# Nanobody mutations against a phage gp6-like head-tail connector protein

The target is a phage gp6-like head-tail connector protein, with the sequence: MVNYNFYRTEYCGDSIEAADFDRLSKRASEQLARYEKIYRVDGDEAARSMAVCAMADALYYFEAAANGGAVTSSSIGSVSSSRQAPEIDVSAKSQNRELYRCASLYMDIYRGCGQC

The starting nanobody, numbered sequentially along its chain like the target, is: EVQLVESGGGLVQAGGFLRLSCELRGSPLINKIMAWFRQAPGKEREFVAGMVRLTYYAEFVKGRFTISRDNAKSTVYLQMSSLKPEDTAIYFCARSFLLSLKEGVSAADYWGRGTQVTVSS

Predicted complex (target, then binder):
């Protein structure tokens, strides 16, 4: 099971606070499990843990965007802290597409077989 | 705190070459979605190239620009070749939350100050 320490030290994530990580990582793990049920998915446990972290980060971002939330990070210069309501498509279809891309960064997903 | 520092811009003649650098300070580079954007005078900022594990390019630069990274130096590079006057712009390094880089500026959470590239005819 992926925990917050792994997220912070191995994945080097810096977006999700500890209080939210278990919820988001569980949603990410459930989605990855759906891919494994539908598709042939190859990767070791370390790759799986990295995929869960990447997917959790994406879920965090979509939640922030859907709530009209600001980008929480600070930077040198004012432009990069833009917190206007994002023009990001937050539909379920768009989120599912992004989650798939995140998983496939670390896992080999084979979906051209016609059997799912 | 996270900081992006661009360098390597300058004046170059059409057909020339430049290599831009972007150092990510305050965070490891590994597993970060990094991208280059550009903004010409009077135009909106537009995506040029991005990478995390795979590389992505805007159509207008395919075959001419190459994005790469050196995790040990925490640096992302943009190797530009066959430069054209229309490539003249301020080039910005950015860190993004999303792999769907076509969402443009709203997907980036950190930006550098930019480096000027001027291509003379």
């Amino acid at each position: 099971m992926v925990n917050y320490n792994f997220y912070r030290t191995e994945y080097c994530g810096d977006s999700i606070e500890a209080a939210d990580f278990d919820r988001l990582s569980k949603r990410a793990s459930e989605q990855l499990a759906r891919y494994e049920k539908i598709y042939r998915v190859d990767g070791d446990e370390a790759a799986r843990s990295m995929a869960v972290c990447a997917m959790a980060d994406a879920l965090y971002y979509f939640e922030a965007a859907a709530n009209g939330g600001a980008v929480t990070s600070s930077s040198i210069g004012s432009v990069s802290s833009s917190r206007q309501a994002p023009e990001i498509d937050v539909s379920a279809k768009s989120q599912n597409r992004e989650l798939y891309r995140c998983a496939s960064l670390y896992m080999d997903i084979y979906r051209g077989c016609g059997q799912c | 705190e996270v900081q992006l520092v661009e360098s390597g811009g300058g004046l170059v003649q059409a057909g020339g070459f430049l290599r831009l650098s972007c150092e990510l300070r305050g965070s490891p580079l590994i597993n970060k979605i990094m991208a280059w954007f550009r903004q010409a005078p009077g135009k909106e900022r537009e995506f040029v190239a991005g990478m995390v594990r795979l590389t992505y390019y805007a159509e207008f630069v395919k075959g001419r620009f190459t994005i790469s990274r050196d995790n040990a130096k925490s640096t992302v590079y943009l190797q530009m070749s066959s430069l054209k006057p229309e490539d003249t712009a301020i080039y910005f390094c950015a860190r993004s939350f999303l792999l769907s880089l076509k969402e443009g500026v709203s997907a980036a959470d950190y930006w550098g100050r930019g480096t000027q590239v001027t291509v003379s005819s």

All structures and changes in binding described here are predictions, not measurements.

## Glutamate in place of Leu99

The first variant has glutamate in place of Leu99 in the nanobody's CDR3, and predicted binding is weaker. In the parent, the best design so far, Leu99 lies against the target's Arg101, Cys102 and Leu105, while its backbone hydrogen-bonds to target Glu98. The variant cannot be placed reliably on the target. Even with an arginine nearby, a carboxylate probably pays too much to shed its water in this largely nonpolar spot.

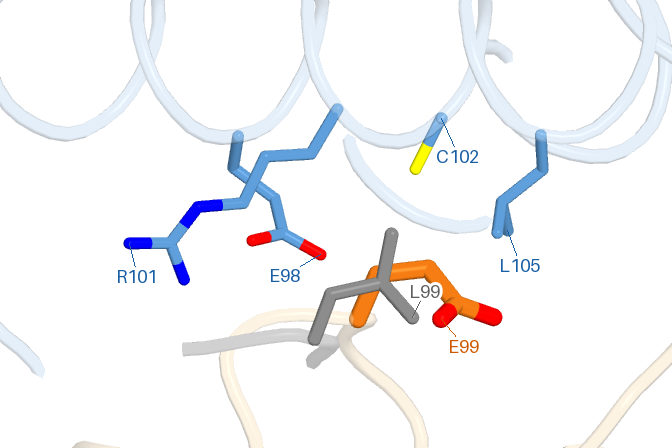
Glutamate in place of Leu99 near target Glu98, Arg101, Cys102 and Leu105, with the old side chain gray, the new one orange and target residues blue. Throughout, dashed lines are the polar contacts of just the one model drawn; the text follows the consensus of the predictions, so the two can differ.

## Aspartate in place of Leu99

With aspartate in place of the nanobody's Leu99, the design ranks worse, and its binding mode is uncertain. Aspartate resembles leucine in size and branching, but it is charged. The likely lesson is that shape alone cannot replace hydrophobic contact with target Cys102 and Leu105.

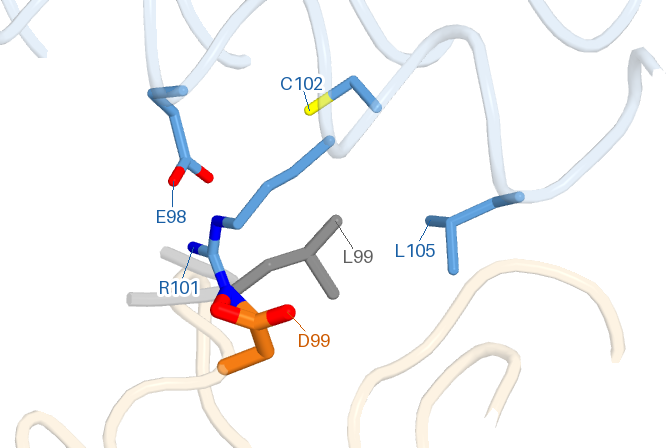
Aspartate in place of Leu99, with target Glu98, Arg101, Cys102 and Leu105.

## Asparagine in place of Arg95

Asparagine in place of Arg95, at the base of CDR3, gives a predicted loss. The parent's arginine forms a salt bridge with Asp14 in a target loop. Asparagine is shorter and neutral, so it cannot supply that charge pairing, which may explain why no dependable model of the complex emerges.

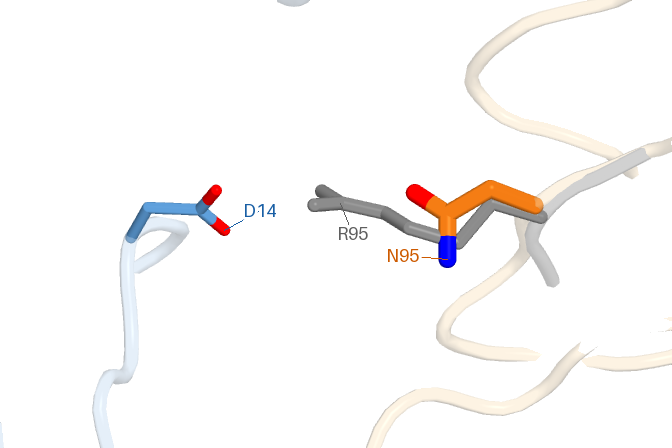
Asparagine in place of Arg95, overlaid on the parent's pose, with target Asp14.

## Histidine in place of Arg95

Predicted binding is reduced with histidine in place of the nanobody's Arg95. The variant's position on the target is again unresolved. Histidine is mostly uncharged at neutral pH and lacks arginine's reach, so both substitutions suggest that target Asp14 is best met by a long, positive side chain.

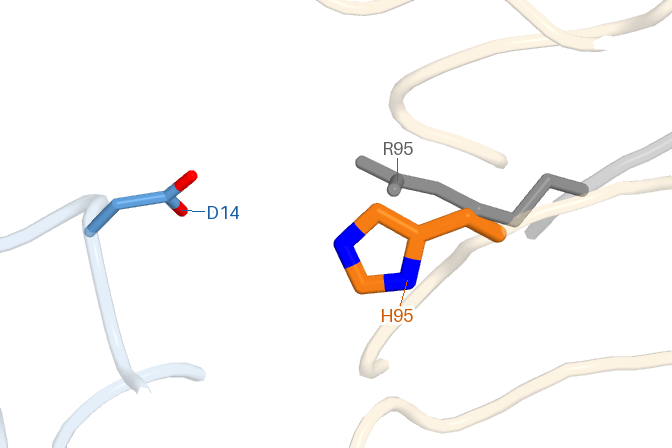
Histidine in place of Arg95, with target Asp14.

## Leucine in place of Asn31

A variant with leucine in place of Asn31 in CDR1 ranks worse. The asparagine rests against target Tyr11 and hydrogen-bonds both to that residue's backbone and to target Tyr106. Leucine is similar in size, but its side chain can make neither bond. With no trustworthy model of the variant, the lost polar contacts are only a plausible cause.

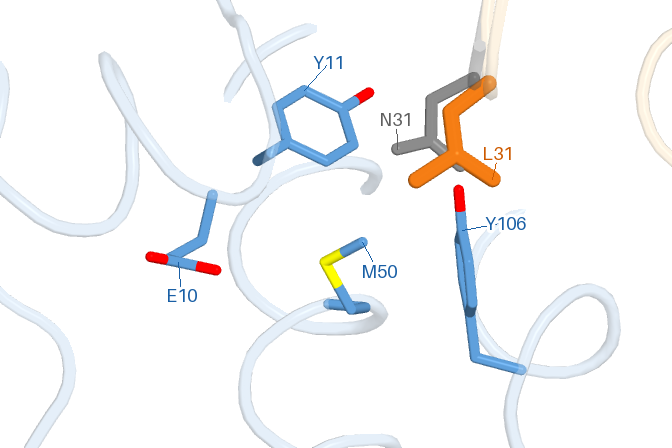
Leucine in place of Asn31, overlaid on the parent's pose, with target Glu10, Tyr11, Met50 and Tyr106.

## Methionine in place of Lys32, phenylalanine in place of Ala107

Combining methionine in place of Lys32 in CDR1 with phenylalanine in place of Ala107 in CDR3 brings a predicted loss. In the parent, Lys32 hydrogen-bonds to the backbone of target Cys12, and Ala107 only grazes target Ile88. Methionine lacks the donor group, while phenylalanine may crowd its surroundings. The variant's placement is uncertain, and the two effects cannot be separated.

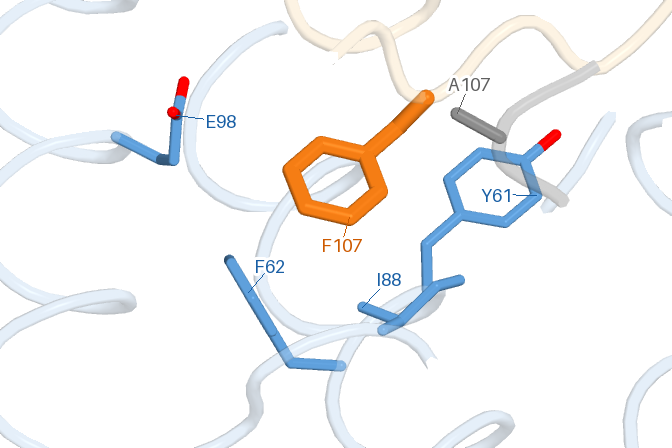
Phenylalanine in place of Ala107, with target Tyr61, Phe62, Ile88 and Glu98.

## Phenylalanine in place of Lys32

Phenylalanine in place of the nanobody's Lys32 weakens predicted binding. Like methionine, it has no side-chain donor for the backbone of target Cys12, and no well-defined complex results. This single mutation suggests that position 32 benefits from lysine's flexible, polar tip.

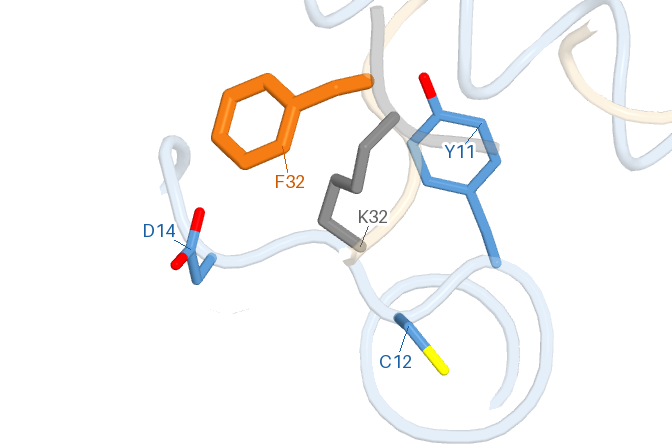
Phenylalanine in place of Lys32, with target Tyr11, Cys12 and Asp14.

## Glycine in place of Leu98, aspartate in place of Tyr110

With glycine in place of Leu98 and aspartate in place of Tyr110, both in CDR3, predicted binding is reduced. The parent's Leu98 nestles against target Phe62, Ile88 and Glu98, and its Tyr110 touches target Ser75. Glycine removes a side chain and loosens the loop, while aspartate trades a ring for a charge. Either could explain why the variant finds no convincing position on the target.

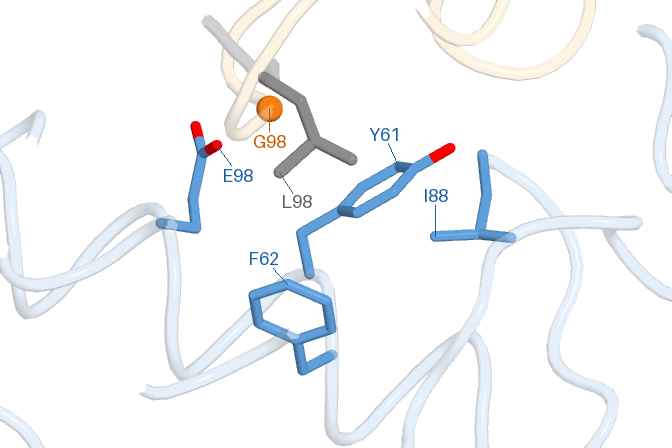
Glycine in place of Leu98, overlaid on the parent's pose, with target Tyr61, Phe62, Ile88 and Glu98.

## Glutamate in place of Ser100, proline in place of Val105

Glutamate in place of Ser100, together with proline in place of Val105, both in CDR3, gives a predicted gain. The serine hydrogen-bonds to target Glu98 and Arg101. Glutamate keeps the backbone bond to Glu98 and forms salt bridges with target Arg97 and Arg101, although it also sits close to the like charge of Glu98.

Neither valine nor proline at nanobody position 105 makes a lasting target contact, but proline could stiffen the loop. Elsewhere, the nanobody's Leu54 gains contact with target Leu105. The salt bridges are an appealing explanation, yet the gain belongs to the pair. Both mutations carry forward into the new parent.

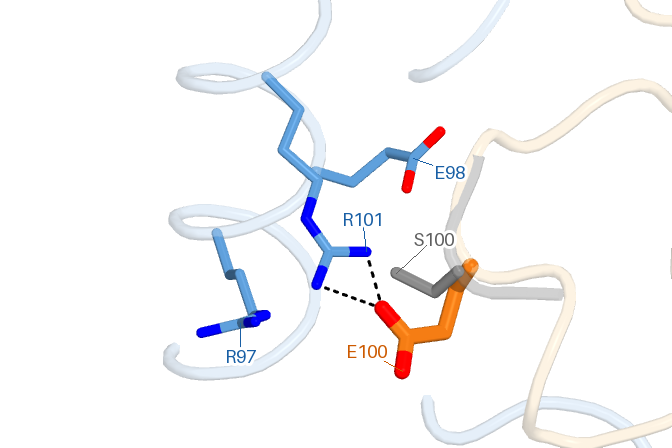
Glutamate in place of Ser100, with target Arg97, Glu98 and Arg101.

## Glutamate in place of Phe97

Glutamate in place of Phe97 in CDR3 produces a large predicted loss. The parent's phenylalanine lies against target Tyr61, whereas the variant has no reliable bound arrangement. Exchanging an aromatic ring for a carboxylate probably sacrifices that packing and adds a charge that is costly to bury.

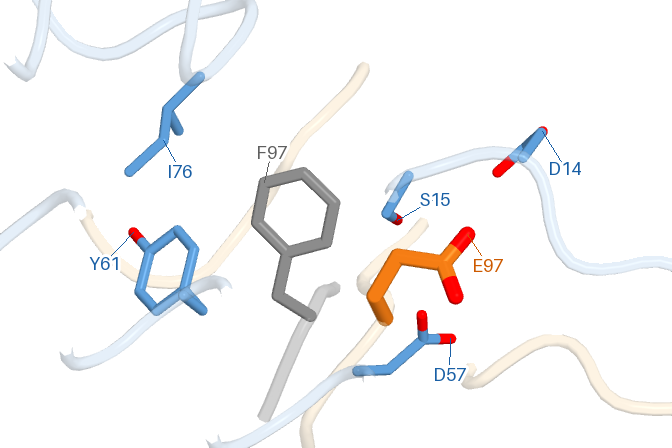
Glutamate in place of Phe97, overlaid on the parent's pose, with target Asp14, Ser15, Asp57, Tyr61 and Ile76.

## Histidine in place of Phe97

Predicted binding is stronger with histidine in place of the nanobody's Phe97. The new ring keeps the contact with target Tyr61, while the neighboring Leu98 loses touch with target Ile88. These contacts do not explain the gain. Taken with the glutamate result, it suggests that the site suits a ring and accepts polarity without a negative charge. His97 is kept, and this variant becomes the parent.

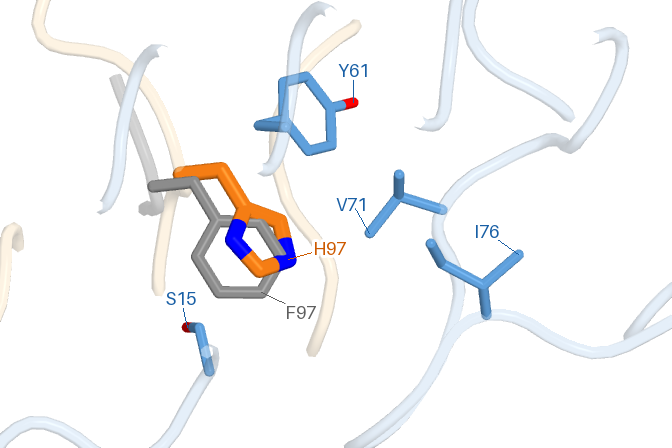
Histidine in place of Phe97, with target Ser15, Tyr61, Val71 and Ile76.

## Phenylalanine in place of Leu98

The variant with phenylalanine in place of the nanobody's Leu98 ranks worse. In the current parent, leucine contacts target Tyr61, Phe62 and Glu98. Phenylalanine keeps these and also reaches target Ile88, but the nanobody shifts, and its Leu54 loses contact with target Leu105. A larger side chain may thus add local packing at the expense of the overall fit.

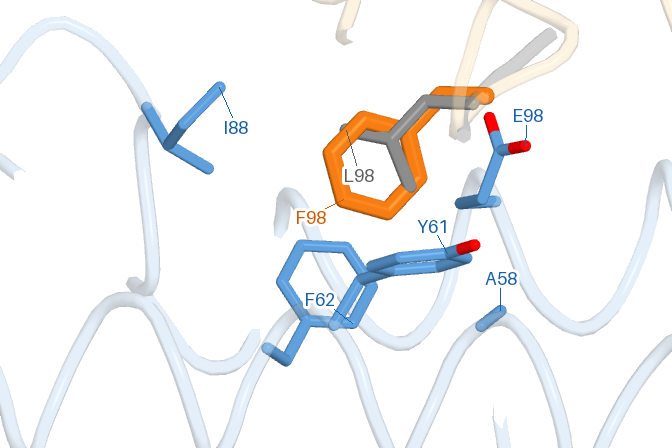
Phenylalanine in place of Leu98, with target Ala58, Tyr61, Phe62, Ile88 and Glu98.

## Aspartate in place of Gly104

Aspartate in place of Gly104 in CDR3 makes predicted binding much weaker. The glycine has no persistent target contact, so no lost contact explains why the modelled complex becomes unreliable. The loop may need a backbone conformation that glycine adopts easily, or the new charge may be unwelcome near target Glu87.

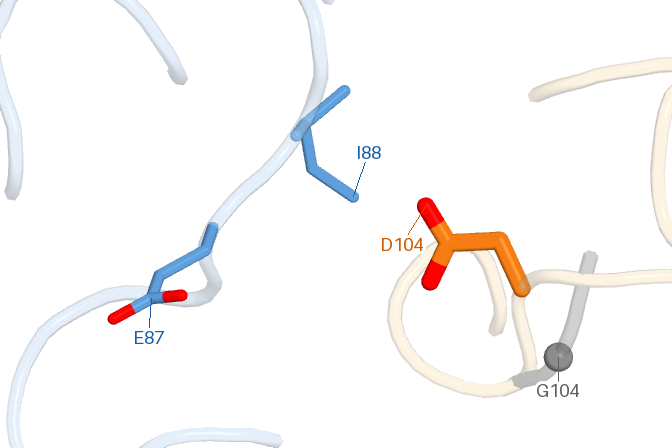
Aspartate in place of Gly104, with target Glu87 and Ile88.

## Leucine in place of Val52

With leucine in place of Val52 in CDR2, the design ranks far worse. Both side chains pack against target Leu105, so the contacts leave the loss unexplained. Valine's smaller, beta-branched shape may fit the space or support the loop better. A chemically conservative mutation can still carry a large predicted cost.

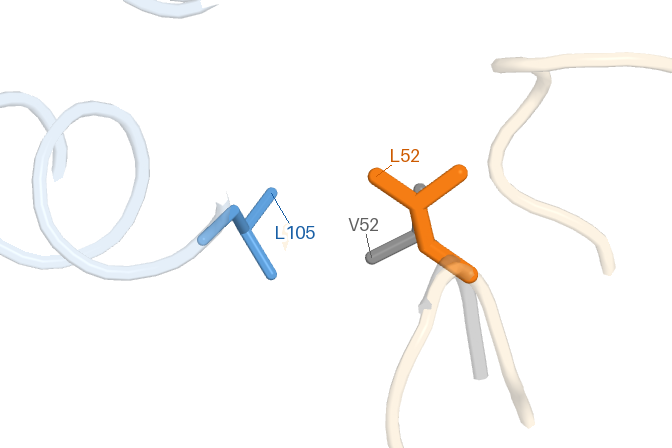
Leucine in place of Val52, with target Leu105.

## Aspartate in place of Asn31, glycine in place of Ser106

Aspartate in place of Asn31 in CDR1, combined with glycine in place of Ser106 in CDR3, greatly reduces predicted binding. Aspartate lacks the amide donor that asparagine can offer around target Tyr11 and Tyr106. Glycine removes a side chain that touches target Pro86 and hydrogen-bonds to the backbone of target Glu87. The variant's binding mode is unresolved, and either mutation may be responsible.

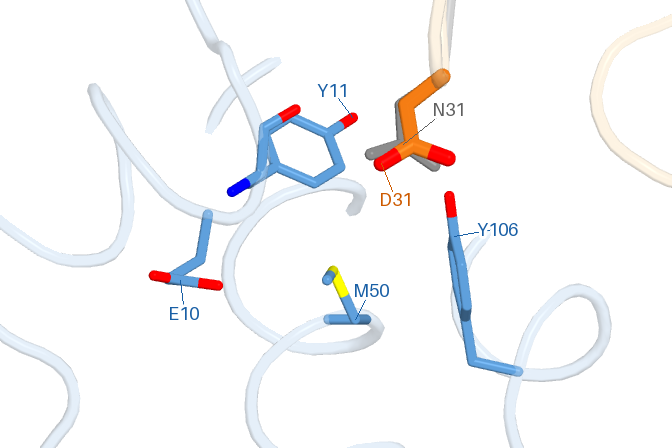
Aspartate in place of Asn31, overlaid on the parent's pose, with target Glu10, Tyr11, Met50 and Tyr106.

## Serine in place of Leu99, arginine in place of Glu100

A variant with serine in place of Leu99 and arginine in place of Glu100, neighbors in CDR3, shows a large predicted loss. Serine is too small and polar to reproduce leucine's packing on target Arg101, Cys102 and Leu105. Arginine reverses the charge that pairs with target Arg97 and Arg101. Both are plausible causes, but the complex is poorly defined and neither is isolated here.

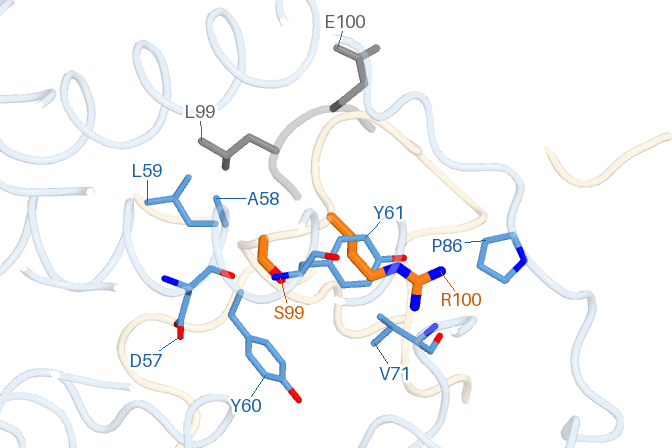
Serine in place of Leu99 and arginine in place of Glu100, overlaid on the parent's pose, with target residues including Asp57, Tyr60, Tyr61, Val71 and Pro86.

## Asparagine in place of Arg95, glutamate in place of Leu99

Asparagine in place of Arg95 plus glutamate in place of Leu99, both in CDR3, ranks far worse than the parent. The pair gives up the salt bridge to target Asp14 and the leucine packing around target Cys102 and Leu105, and it yields no credible complex. Each mutation alone ranks worse in the starting design, and the mutations adopted since evidently do not rescue the combination.

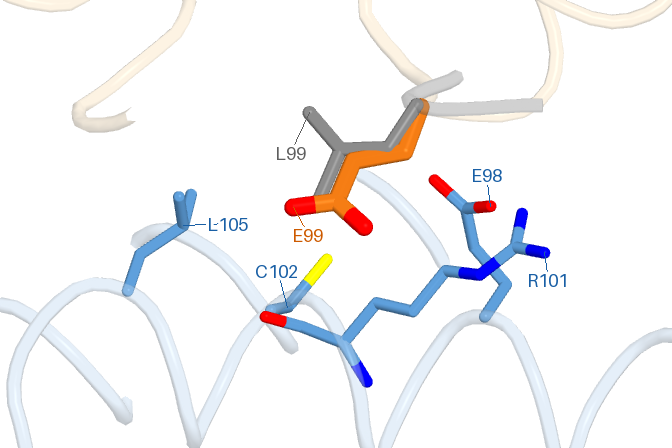
Glutamate in place of Leu99, overlaid on the parent's pose, with target Glu98, Arg101, Cys102 and Leu105.

## Lysine in place of Leu54

Lysine in place of Leu54 in CDR2 improves predicted binding. The leucine rests on target Leu105. Lysine preserves that contact and adds a hydrogen bond to the backbone of target Ser104, although the nanobody's Ser27 loses a hydrogen bond to target Asp14. Lysine probably suits this spot because its hydrocarbon stem can pack while its amino group reaches a backbone carbonyl. The mutation is retained.

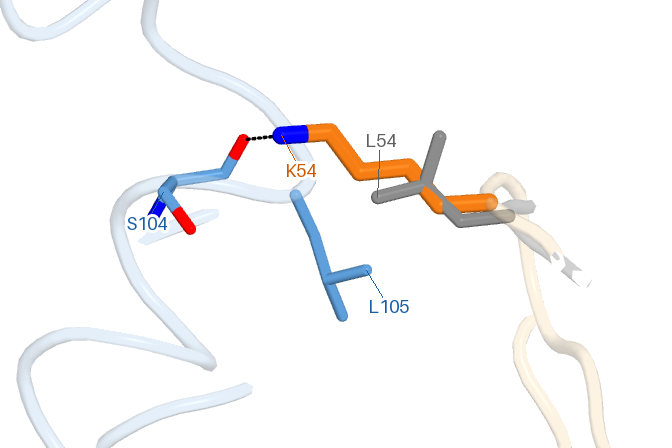
Lysine in place of Leu54, with target Ser104 and Leu105.

## The best design

The best design overall carries Lys54, His97, Glu100 and Pro105. It ranks far better than the starting nanobody, and its interface is modelled with confidence.

Its sequence is: EVQLVESGGGLVQAGGFLRLSCELRGSPLINKIMAWFRQAPGKEREFVAGMVRKTYYAEFVKGRFTISRDNAKSTVYLQMSSLKPEDTAIYFCARSHLLELKEGPSAADYWGRGTQVTVSS

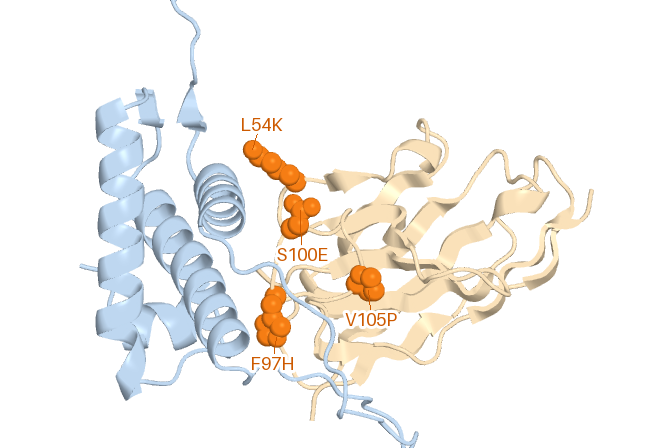
The final complex, with the target pale blue, the nanobody pale orange and the side chains that differ from the start as orange spheres.

## What this target wants from a binder

The predictions favor hydrophobic packing around target Leu105, framed by polar contacts. The nanobody's Leu99 covers target Arg101, Cys102 and Leu105, while Val52, Arg53 and Lys54 also meet Leu105, the last two adding hydrogen bonds to the target backbone. Beside Leu99, Glu100 keeps its salt bridge to target Arg101 in the final model, though its benefit is seen only together with Pro105.

At target Tyr61, the predictions favor a ring at nanobody position 97, with histidine ahead of phenylalanine. Leucine suits position 98, where it finally contacts target Tyr61, Phe62, Ile88 and Glu98. The nanobody's Ser106 and Ala107 also meet Tyr61.

Around target Tyr11, Cys12 and Asp14, the favored nanobody side chains are an amide at 31, a lysine donor at 32 and an arginine at 95, with Pro28 and Ile30 resting on Cys12.

The predictions argue against acidic residues at nanobody positions 97, 99 and 104, nonpolar replacements at 31 and 32, and shorter, neutral residues at 95. They also disfavor enlarging Val52 to leucine or Leu98 to phenylalanine, even though the local contacts survive.